# Nanobody variants against a Eubacteriales helix-turn-helix regulator

The target is a helix-turn-helix transcriptional regulator from Eubacteriales.

Target sequence: MIDYDSIGLRIREYRKKKGWTQAYLAEISGVEPSNISHIERAATKLSLPTLISIANALDASLDEIVYGSLTKNAHISNRMISDLTSDCSPAELRAMAEILSTTKKILRNK

Starting nanobody, numbered sequentially along its chain: DVQLVESGGGVVQPGGSLRLSCVASGYTSGILLMGWYRQAPGKEREKVAHILRNGYLWYADSAKGRFTISRDESKNTVYLQMNSLRPEDTAAYYCRANPERDQEGYWGQGTLVTVSS

Computed backbone of the complex, before any changes:
């Protein structure tokens, strides 16, 4: 079941992070301004082409926008990692990358 | 400031081709989108095509399959190749640039395209 409410909220969140109006998102995506408003409020079911246009305009991945409608939790785990690293220095990030690489090798080589 | 200068408009017969160019100058590093709008006499201005900074292309239904937007390596010049032109394509064509931060954006002065026998 597609959760259009979640998709609409995610689009609005990404738009507001950029400081854009709905009219500006419409212009950058090529989607009609009234359609942007309806999509953000889940008053209409957006098409895949429209979703792709909006995602490219926002420079966001599709899974970031639709994660609330996915049954697999891979994107949730990636978000946890992103949140943990969001305030890290370059040195901290290098250290964390080495630990993750080593852990990945261990898990795969049992 | 960004300045946009169009060229390549003219008069062609139905079925002909034209290539429009738009050169952006000034502080162009913040431009997110470059594209083309057109306005026929007595009609509202409509978007024809755009190219985003990340390379994603968009076309209006009226342009699909006939028009191609592209840009040069510098990303300061955008082209609209118009093939299989029809009388209803007659309009003033305007270059549009949208920066990431300033939502007013920029317009060129326009170049006239006339398709008539």
């Amino acid at each position: 079941m597609i959760d259009y409410d979640s998709i609409g909220l995610r689009i609005r969140e990404y738009r507001k992070k950029k400081g854009w109006t709905q009219a500006y998102l419409a212009e950058i995506s090529g989607v009609e301004p009234s359609n942007i408003s309806h999509i953000e409020r889940a008053a209409t079911k957006l098409s895949l082409p429209t979703l792709i246009s909006i995602a490219n305009a926002l420079d966001a991945s599709l899974d970031e926008i639709v994660y609330g409608s996915l049954t697999k939790n891979a994107h949730i785990s990636n978000r946890m990692i992103s949140d943990l690293t969001s305030d890290c220095s370059p040195a901290e990030l290098r250290a964390m990358a080495e630990i993750l690489s080593t852990t990945k090798k261990i898990l795969r080589n049992k | 400031d960004v300045q946009l200068v169009e060229s390549g408009g003219g008069v062609v017969q139905p079925g002909g081709s034209l290539r429009l160019s738009c050169v952006a100058s000034g502080y162009t590093s913040g431009i997110l989108l470059m594209g083309w709008y057109r306005q026929a006499p007595g009609k509202e201005r409509e978007k024809v095509a755009h190219i985003l900074r990340n390379g994603y292309l968009w076309y209006a239904d009226s342009a699909k399959g006939r028009f191609t937007i592209s840009r040069d390596e510098s990303k300061n010049t955008v082209y609209l190749q118009m093939n299989s032109l029809r009388p209803e394509d007659t309009a003033a064509y305007y270059c549009r640039a949208n920066p990431e931060r300033d939502q007013e954006g920029y317009w060129g002065q326009g170049t006239l395209v006339t398709v008539s026998s």

All structures and outcomes here are computed predictions, untested by experiment.

## 1. N54D and N98D

Binder N54, in CDR2, hydrogen-bonds to the backbone of target N56. Binder N98, in CDR3, packs against target Y24 and I28 and hydrogen-bonds to E27.

The predicted binding call for N54D with N98D is a large loss, and the starting design remains the baseline. The variant has no reliable placement on the target. Aspartate may be repelled by target E27, and neither new side chain can donate a hydrogen bond, but the two effects cannot be separated.

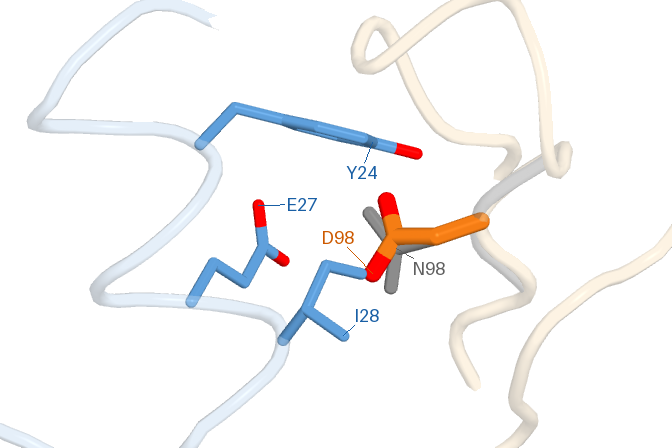
N98D overlaid on the earlier pose beside target Y24, E27 and I28, with the old side chain gray, the new one orange and the target blue. Each close-up shows one of several predicted models, with close polar atoms joined by dashes; the text counts only contacts that most of the models share.

## 2. N54L

This mutation replaces the binder amide that bonds to the backbone of target N56 with a similarly sized hydrocarbon.

The variant's predicted affinity sinks below the baseline, which stands. L54 only grazes target D59, and nearby binder Y56 loses its contacts with target I52 and S53. The hydrogen bond probably helps seat this part of CDR2.

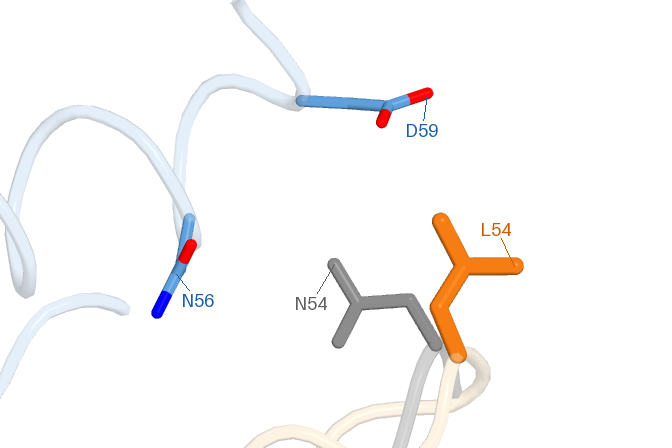
N54L with target N56 and D59.

## 3. Q103I

Binder Q103, in CDR3, packs against target W20 and Y24 and hydrogen-bonds to T21 and to the backbones of G19 and T21.

Once Q103I is made, the binder is expected to grip far more loosely, so the baseline is kept. No dependable pose emerges. Isoleucine has no polar side-chain group, which likely leaves this target loop without a partner.

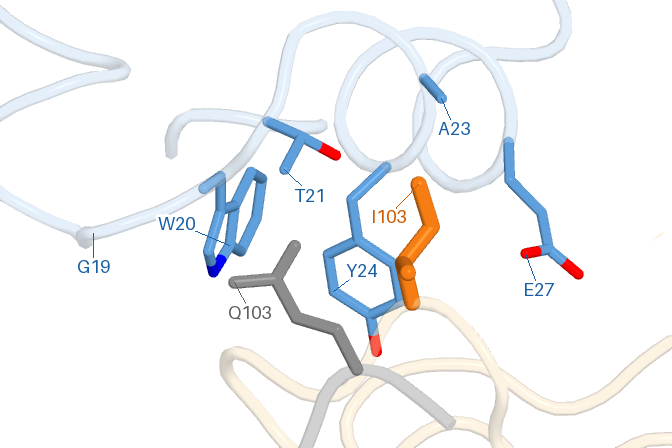
Q103I overlaid on the earlier pose near target G19, W20, T21, Y24 and E27.

## 4. N98R

Binder N98, lying against target Y24 and I28 and bonded to E27, becomes longer and positively charged.

The computed binding call is a gain, and N98R enters the baseline. R98 packs against all three residues and forms a salt bridge with E27, so reach and complementary charge both plausibly help. Elsewhere, binder L52 shifts from target N56 to I28, binder N54 bonds to target D59, and binder E100 gains a backbone bond to target Y24. The salt bridge from E100 to target K18 and the bond from Q103 to target G19 disappear.

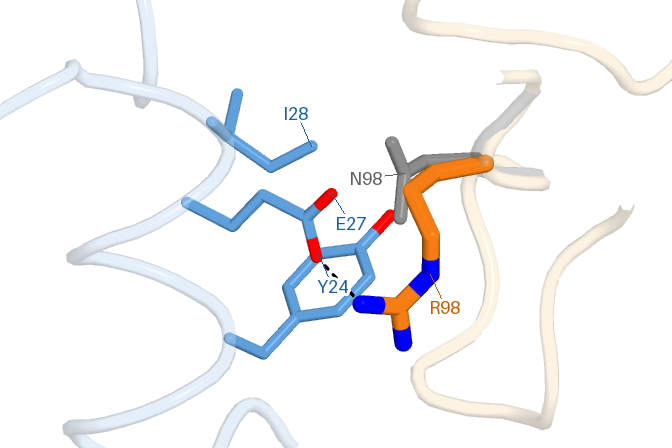
N98R with target Y24, E27 and I28.

## 5. R96H and R98G

Both of these binder CDR3 arginines form salt bridges with target E27, and R98 also packs against Y24, E27 and I28.

The variant's modelled affinity falls far below the baseline, and neither mutation is kept. Its position on the target is uncertain. Histidine is shorter and mostly neutral, and glycine has no side chain, so together they probably strip E27 of its charged partners and uncover the neighboring surface.

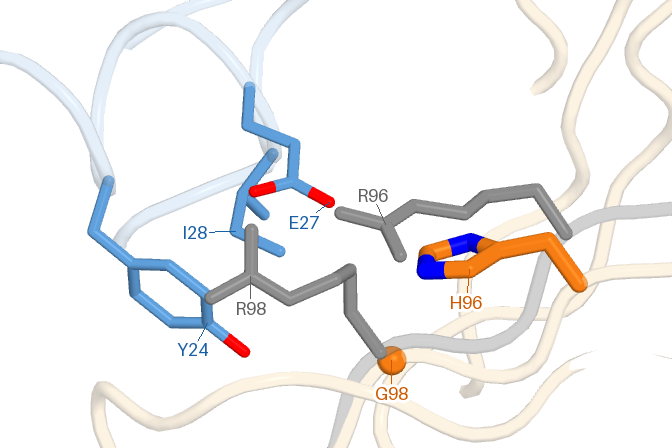
R96H and R98G with target Y24, E27 and I28.

## 6. L33F and D102E

Binder L33, in CDR1, rests on target I28. In the current baseline, CDR3 residue D102 packs against target W20 and Y24 and hydrogen-bonds to the side chain and backbone of T21.

With both mutations made, the binder is predicted to hold the target far more loosely, and the baseline stays. No trustworthy pose is found. Both side chains grow, so crowding is possible, though there are no contacts to confirm it.

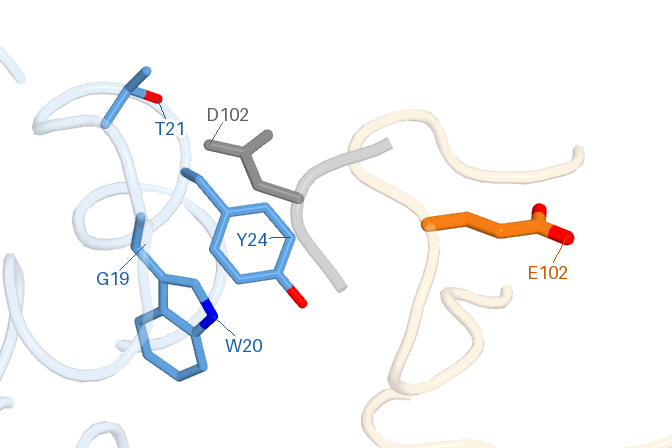
D102E overlaid on the earlier pose near target G19, W20, T21 and Y24.

## 7. D102E

The binder aspartate that touches target W20, T21 and Y24 is lengthened by a methylene, this time alone.

The predicted binding call is a loss, and D102 stays. E102 keeps the T21 hydrogen bonds and packs against T21 and Y24, but leaves W20. The bonds from binder N54 to target D59 and from binder E100 to target Y24 also go, suggesting that the extra length shifts this baseline's fit. The milder loss implies that L33F contributed to the previous result.

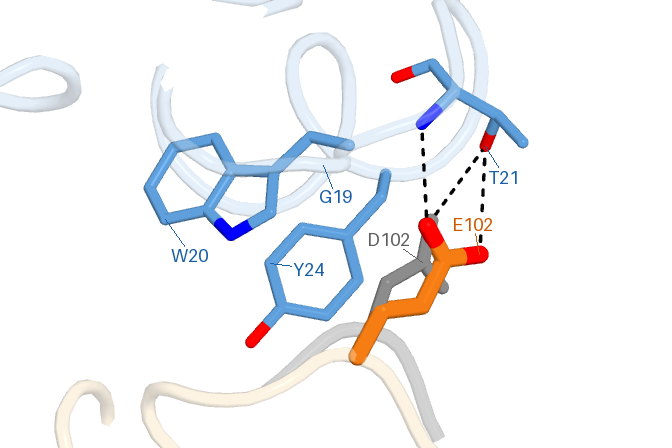
D102E with target G19, W20, T21 and Y24.

## 8. L32V and R98L

Binder L32, in CDR1, packs against target W20 and I28. Binder R98 covers target Y24, E27 and I28 and pairs with the charge of E27.

The variant's computed affinity rises above the baseline, and both mutations are carried forward. V32 only brushes I28, while L98 keeps the arginine's packing partners without the salt bridge. Binder L52 returns from target I28 to N56, and the backbone bond to target Y24 passes from binder E100 to R101. Position 98 evidently needs no charge here, and leucine may suit the nonpolar Y24 and I28, although L32V could share the credit.

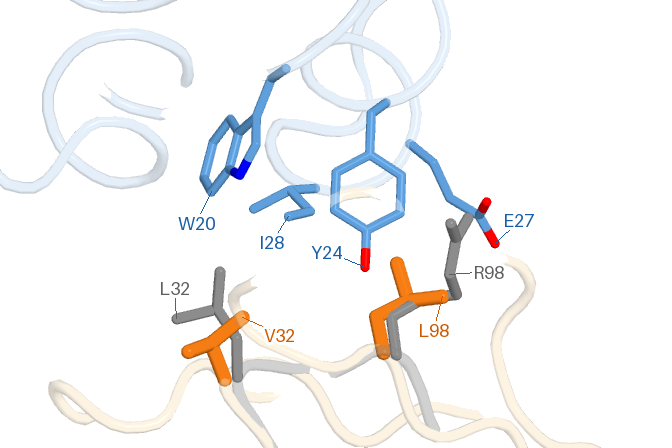
L32V and R98L with target W20, Y24, E27 and I28.

## 9. Y56Q

Binder Y56, in CDR2, packs against target N56 in this baseline.

Once Y56Q is made, the modelled grip is looser, so the tyrosine is retained. Q56 still packs against target N56 and adds a hydrogen bond to it. That bond apparently does not make up for a broad, rigid ring, perhaps because water competes for exposed polar groups.

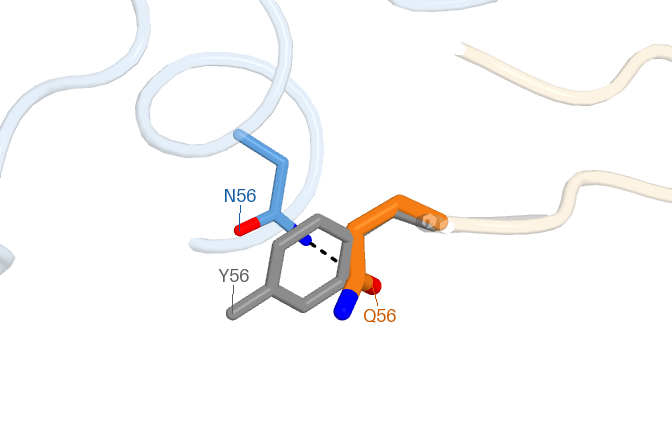
Y56Q with target N56.

## 10. R96E and P99M

Binder R96 packs against target E27 and forms a salt bridge with it. Binder P99, also in CDR3, makes a backbone hydrogen bond to target Y24.

The computed binding call for the pair is a large loss, leaving the baseline unchanged. The variant cannot be placed with confidence. Charge reversal beside E27 is a likely cause, and losing proline may also loosen the loop.

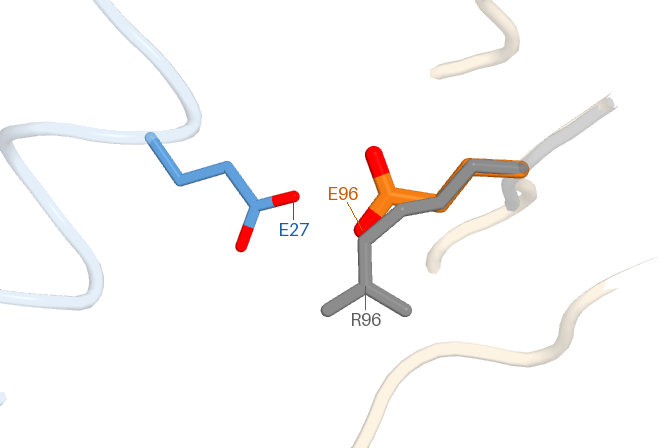
R96E overlaid on the earlier pose beside target E27.

## 11. D102V and Q103I

Binder D102 hydrogen-bonds to target T21 and packs against W20 and Y24. Binder Q103 now makes only glancing contact with Y24.

The variant's predicted affinity drops far below the baseline, and both mutations are discarded. V102 keeps the packing but loses the T21 bonds, while I103 stays marginal. Binder H50 also leaves target S29, and binder R101 loses its backbone bond to target Y24. Nonpolar contact seems a poor substitute for bonding to T21, though I103 may contribute to the loss.

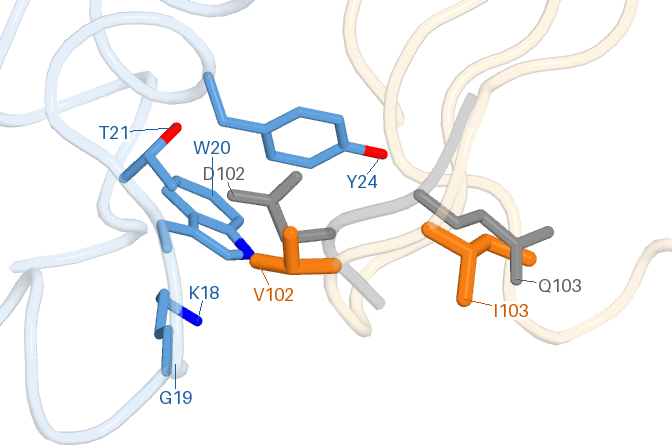
D102V and Q103I with target K18, G19, W20, T21 and Y24.

## 12. L33F and D102E

The pair from variant 6 is now made on the baseline carrying V32 and L98. Binder L33 touches target I28, and binder D102 engages target W20, T21 and Y24.

With these mutations in place, the binder is expected to grip more tightly, and the variant becomes the baseline. F33 spans target E27 and I28. E102 keeps the T21 bonds and packs against T21 and Y24, while binder R101 loses its backbone bond to Y24. The smaller residues at 32 and 98 may leave room for phenylalanine. Neither mutation is isolated here, but the reversal shows that their joint effect depends on the surrounding residues.

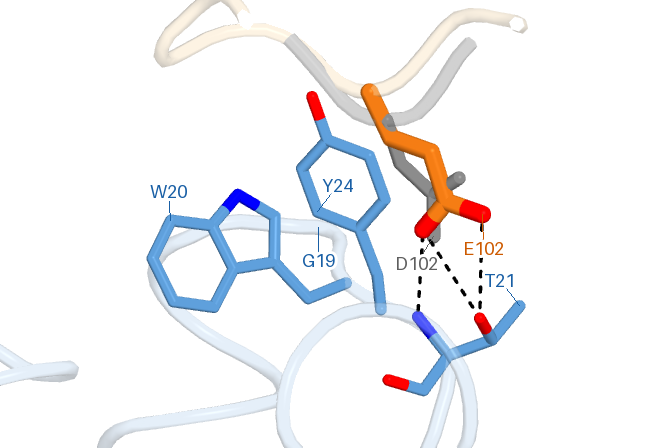
D102E with target G19, W20, T21 and Y24.

## 13. E102D and Q103R

Binder E102 bonds to target T21 and packs against T21 and Y24, while binder Q103 skims Y24.

The modelled binding call is a loss, and the baseline holds. D102 keeps the T21 bonds and regains W20, binder R101 recovers its backbone bond to Y24, and R103 stays peripheral. These contacts do not explain the decline, which could come from either mutation.

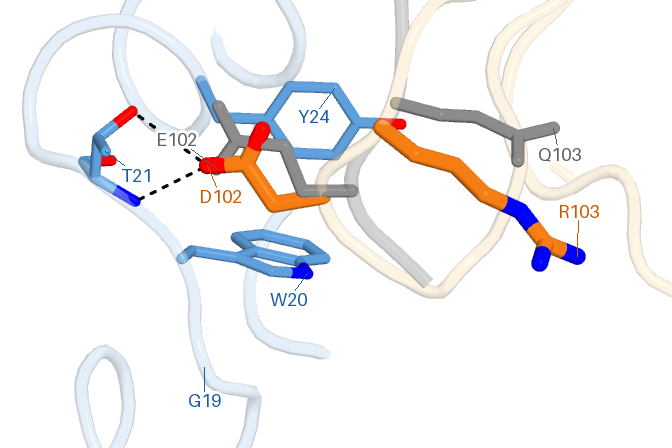
E102D and Q103R with target G19, W20, T21 and Y24.

## 14. P99F and Q103L

Binder P99 bonds to target Y24 through its backbone, and binder Q103 lightly touches the same residue.

The variant's expected affinity sinks far below the baseline, so neither mutation is adopted. F99 keeps the backbone bond and L103 packs against target W20. Among other shifts, binder N54 trades its bonds to target D59 and the N56 backbone for one to the N56 side chain, and binder Y56 loses its bond to target S53. A reshaped CDR3 may tilt the binder at the expense of CDR2.

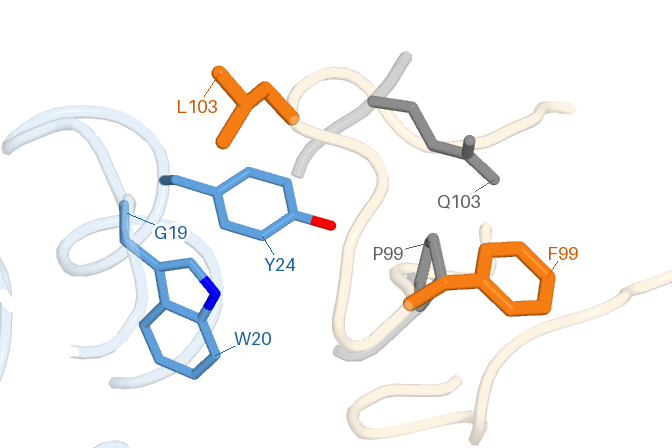
P99F and Q103L with target G19, W20 and Y24.

## 15. W58F and R101T

Binder W58, in CDR2, lies against target G30. Binder R101, in CDR3, has only slight contact with target Y24.

Once both mutations are made, the predicted grip is about as tight as before, and the baseline is not replaced. F58 still covers G30, and T101 remains marginal. A smaller ring seems sufficient over the glycine, and the side chain at 101 appears to matter little, unless opposing effects cancel.

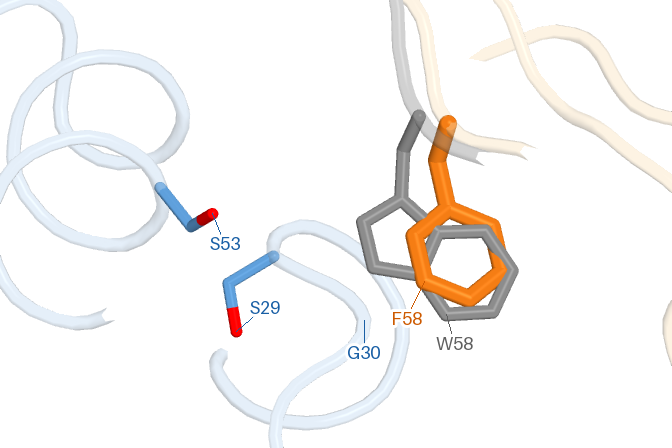
W58F with target S29, G30 and S53.

## 16. R96H and P99K

Binder R96 supplies packing and a salt bridge at target E27, and binder P99 supplies a backbone bond to target Y24.

The predicted binding call is a large loss, and the baseline is kept. H96 makes no persistent target contact, while K99 preserves the backbone bond. Binder E102 gains a backbone bond to Y24 but loses all contact with target T21. CDR3 probably suffers from losing its charged anchor, its proline stiffening, or both.

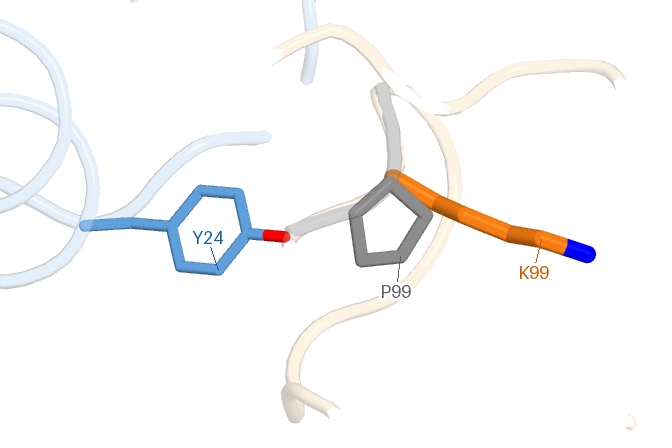
P99K with target Y24.

## 17. F33V and L98I

Binder F33 packs against target E27 and I28, and binder L98 against those residues and Y24.

The variant's computed affinity falls far below the baseline, and both mutations are dropped. No credible pose results. Valine and isoleucine are hydrophobic but branch close to the backbone, so they may lack the reach or shape to cover this helix.

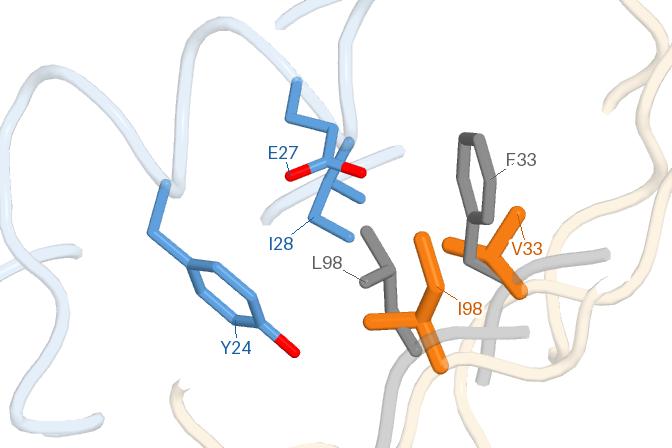
F33V and L98I with target Y24, E27 and I28.

## Final design

The best design is variant 12, which differs from the start by L32V, L33F, N98L and D102E. It is predicted to bind far better than the start, with a confidently modelled interface.

Final sequence: DVQLVESGGGVVQPGGSLRLSCVASGYTSGIVFMGWYRQAPGKEREKVAHILRNGYLWYADSAKGRFTISRDESKNTVYLQMNSLRPEDTAAYYCRALPEREQEGYWGQGTLVTVSS

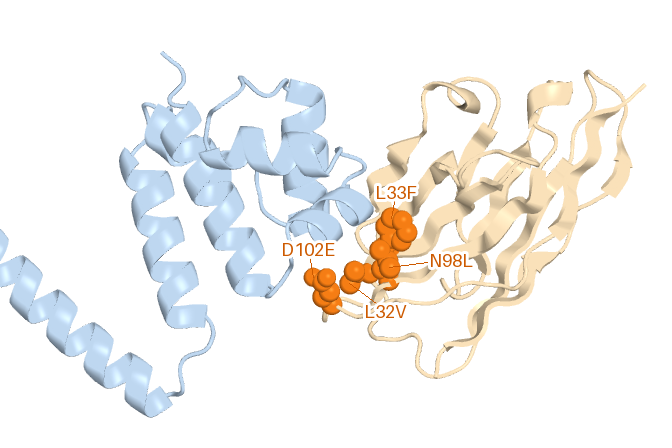
The final complex, with the target pale blue, the binder pale orange and side chains that differ from the start as orange spheres.

## What the target wants from a binder

The predictions favor close packing over the target helix carrying Y24, E27 and I28, supplied by binder F33 and L98 alongside a small V32. Target E27 takes a salt bridge from binder R96 and hydrogen bonds from framework Y37 and K47, the latter to its backbone. Binder H50 bonds to the backbone of target I28.

On one flank, the predictions favor an acidic residue at binder 102 bonded to target T21, with glutamate or aspartate preferred according to its surroundings. Binder E100 pairs with target K18, and proline suits binder 99. On the other flank, they favor asparagine at binder 54 for target N56 and D59, tyrosine at binder 56 against target I52, S53 and N56, and an aromatic ring at binder 58 over target G30.

They disfavor new acidic residues near target E27, replacing binder R96 or P99, shrinking binder 33 or 98 to valine or glycine respectively, and putting hydrophobic residues at binder 54, 102 or 103. Much of this evidence comes from paired mutations, so it speaks to combinations more firmly than to single residues.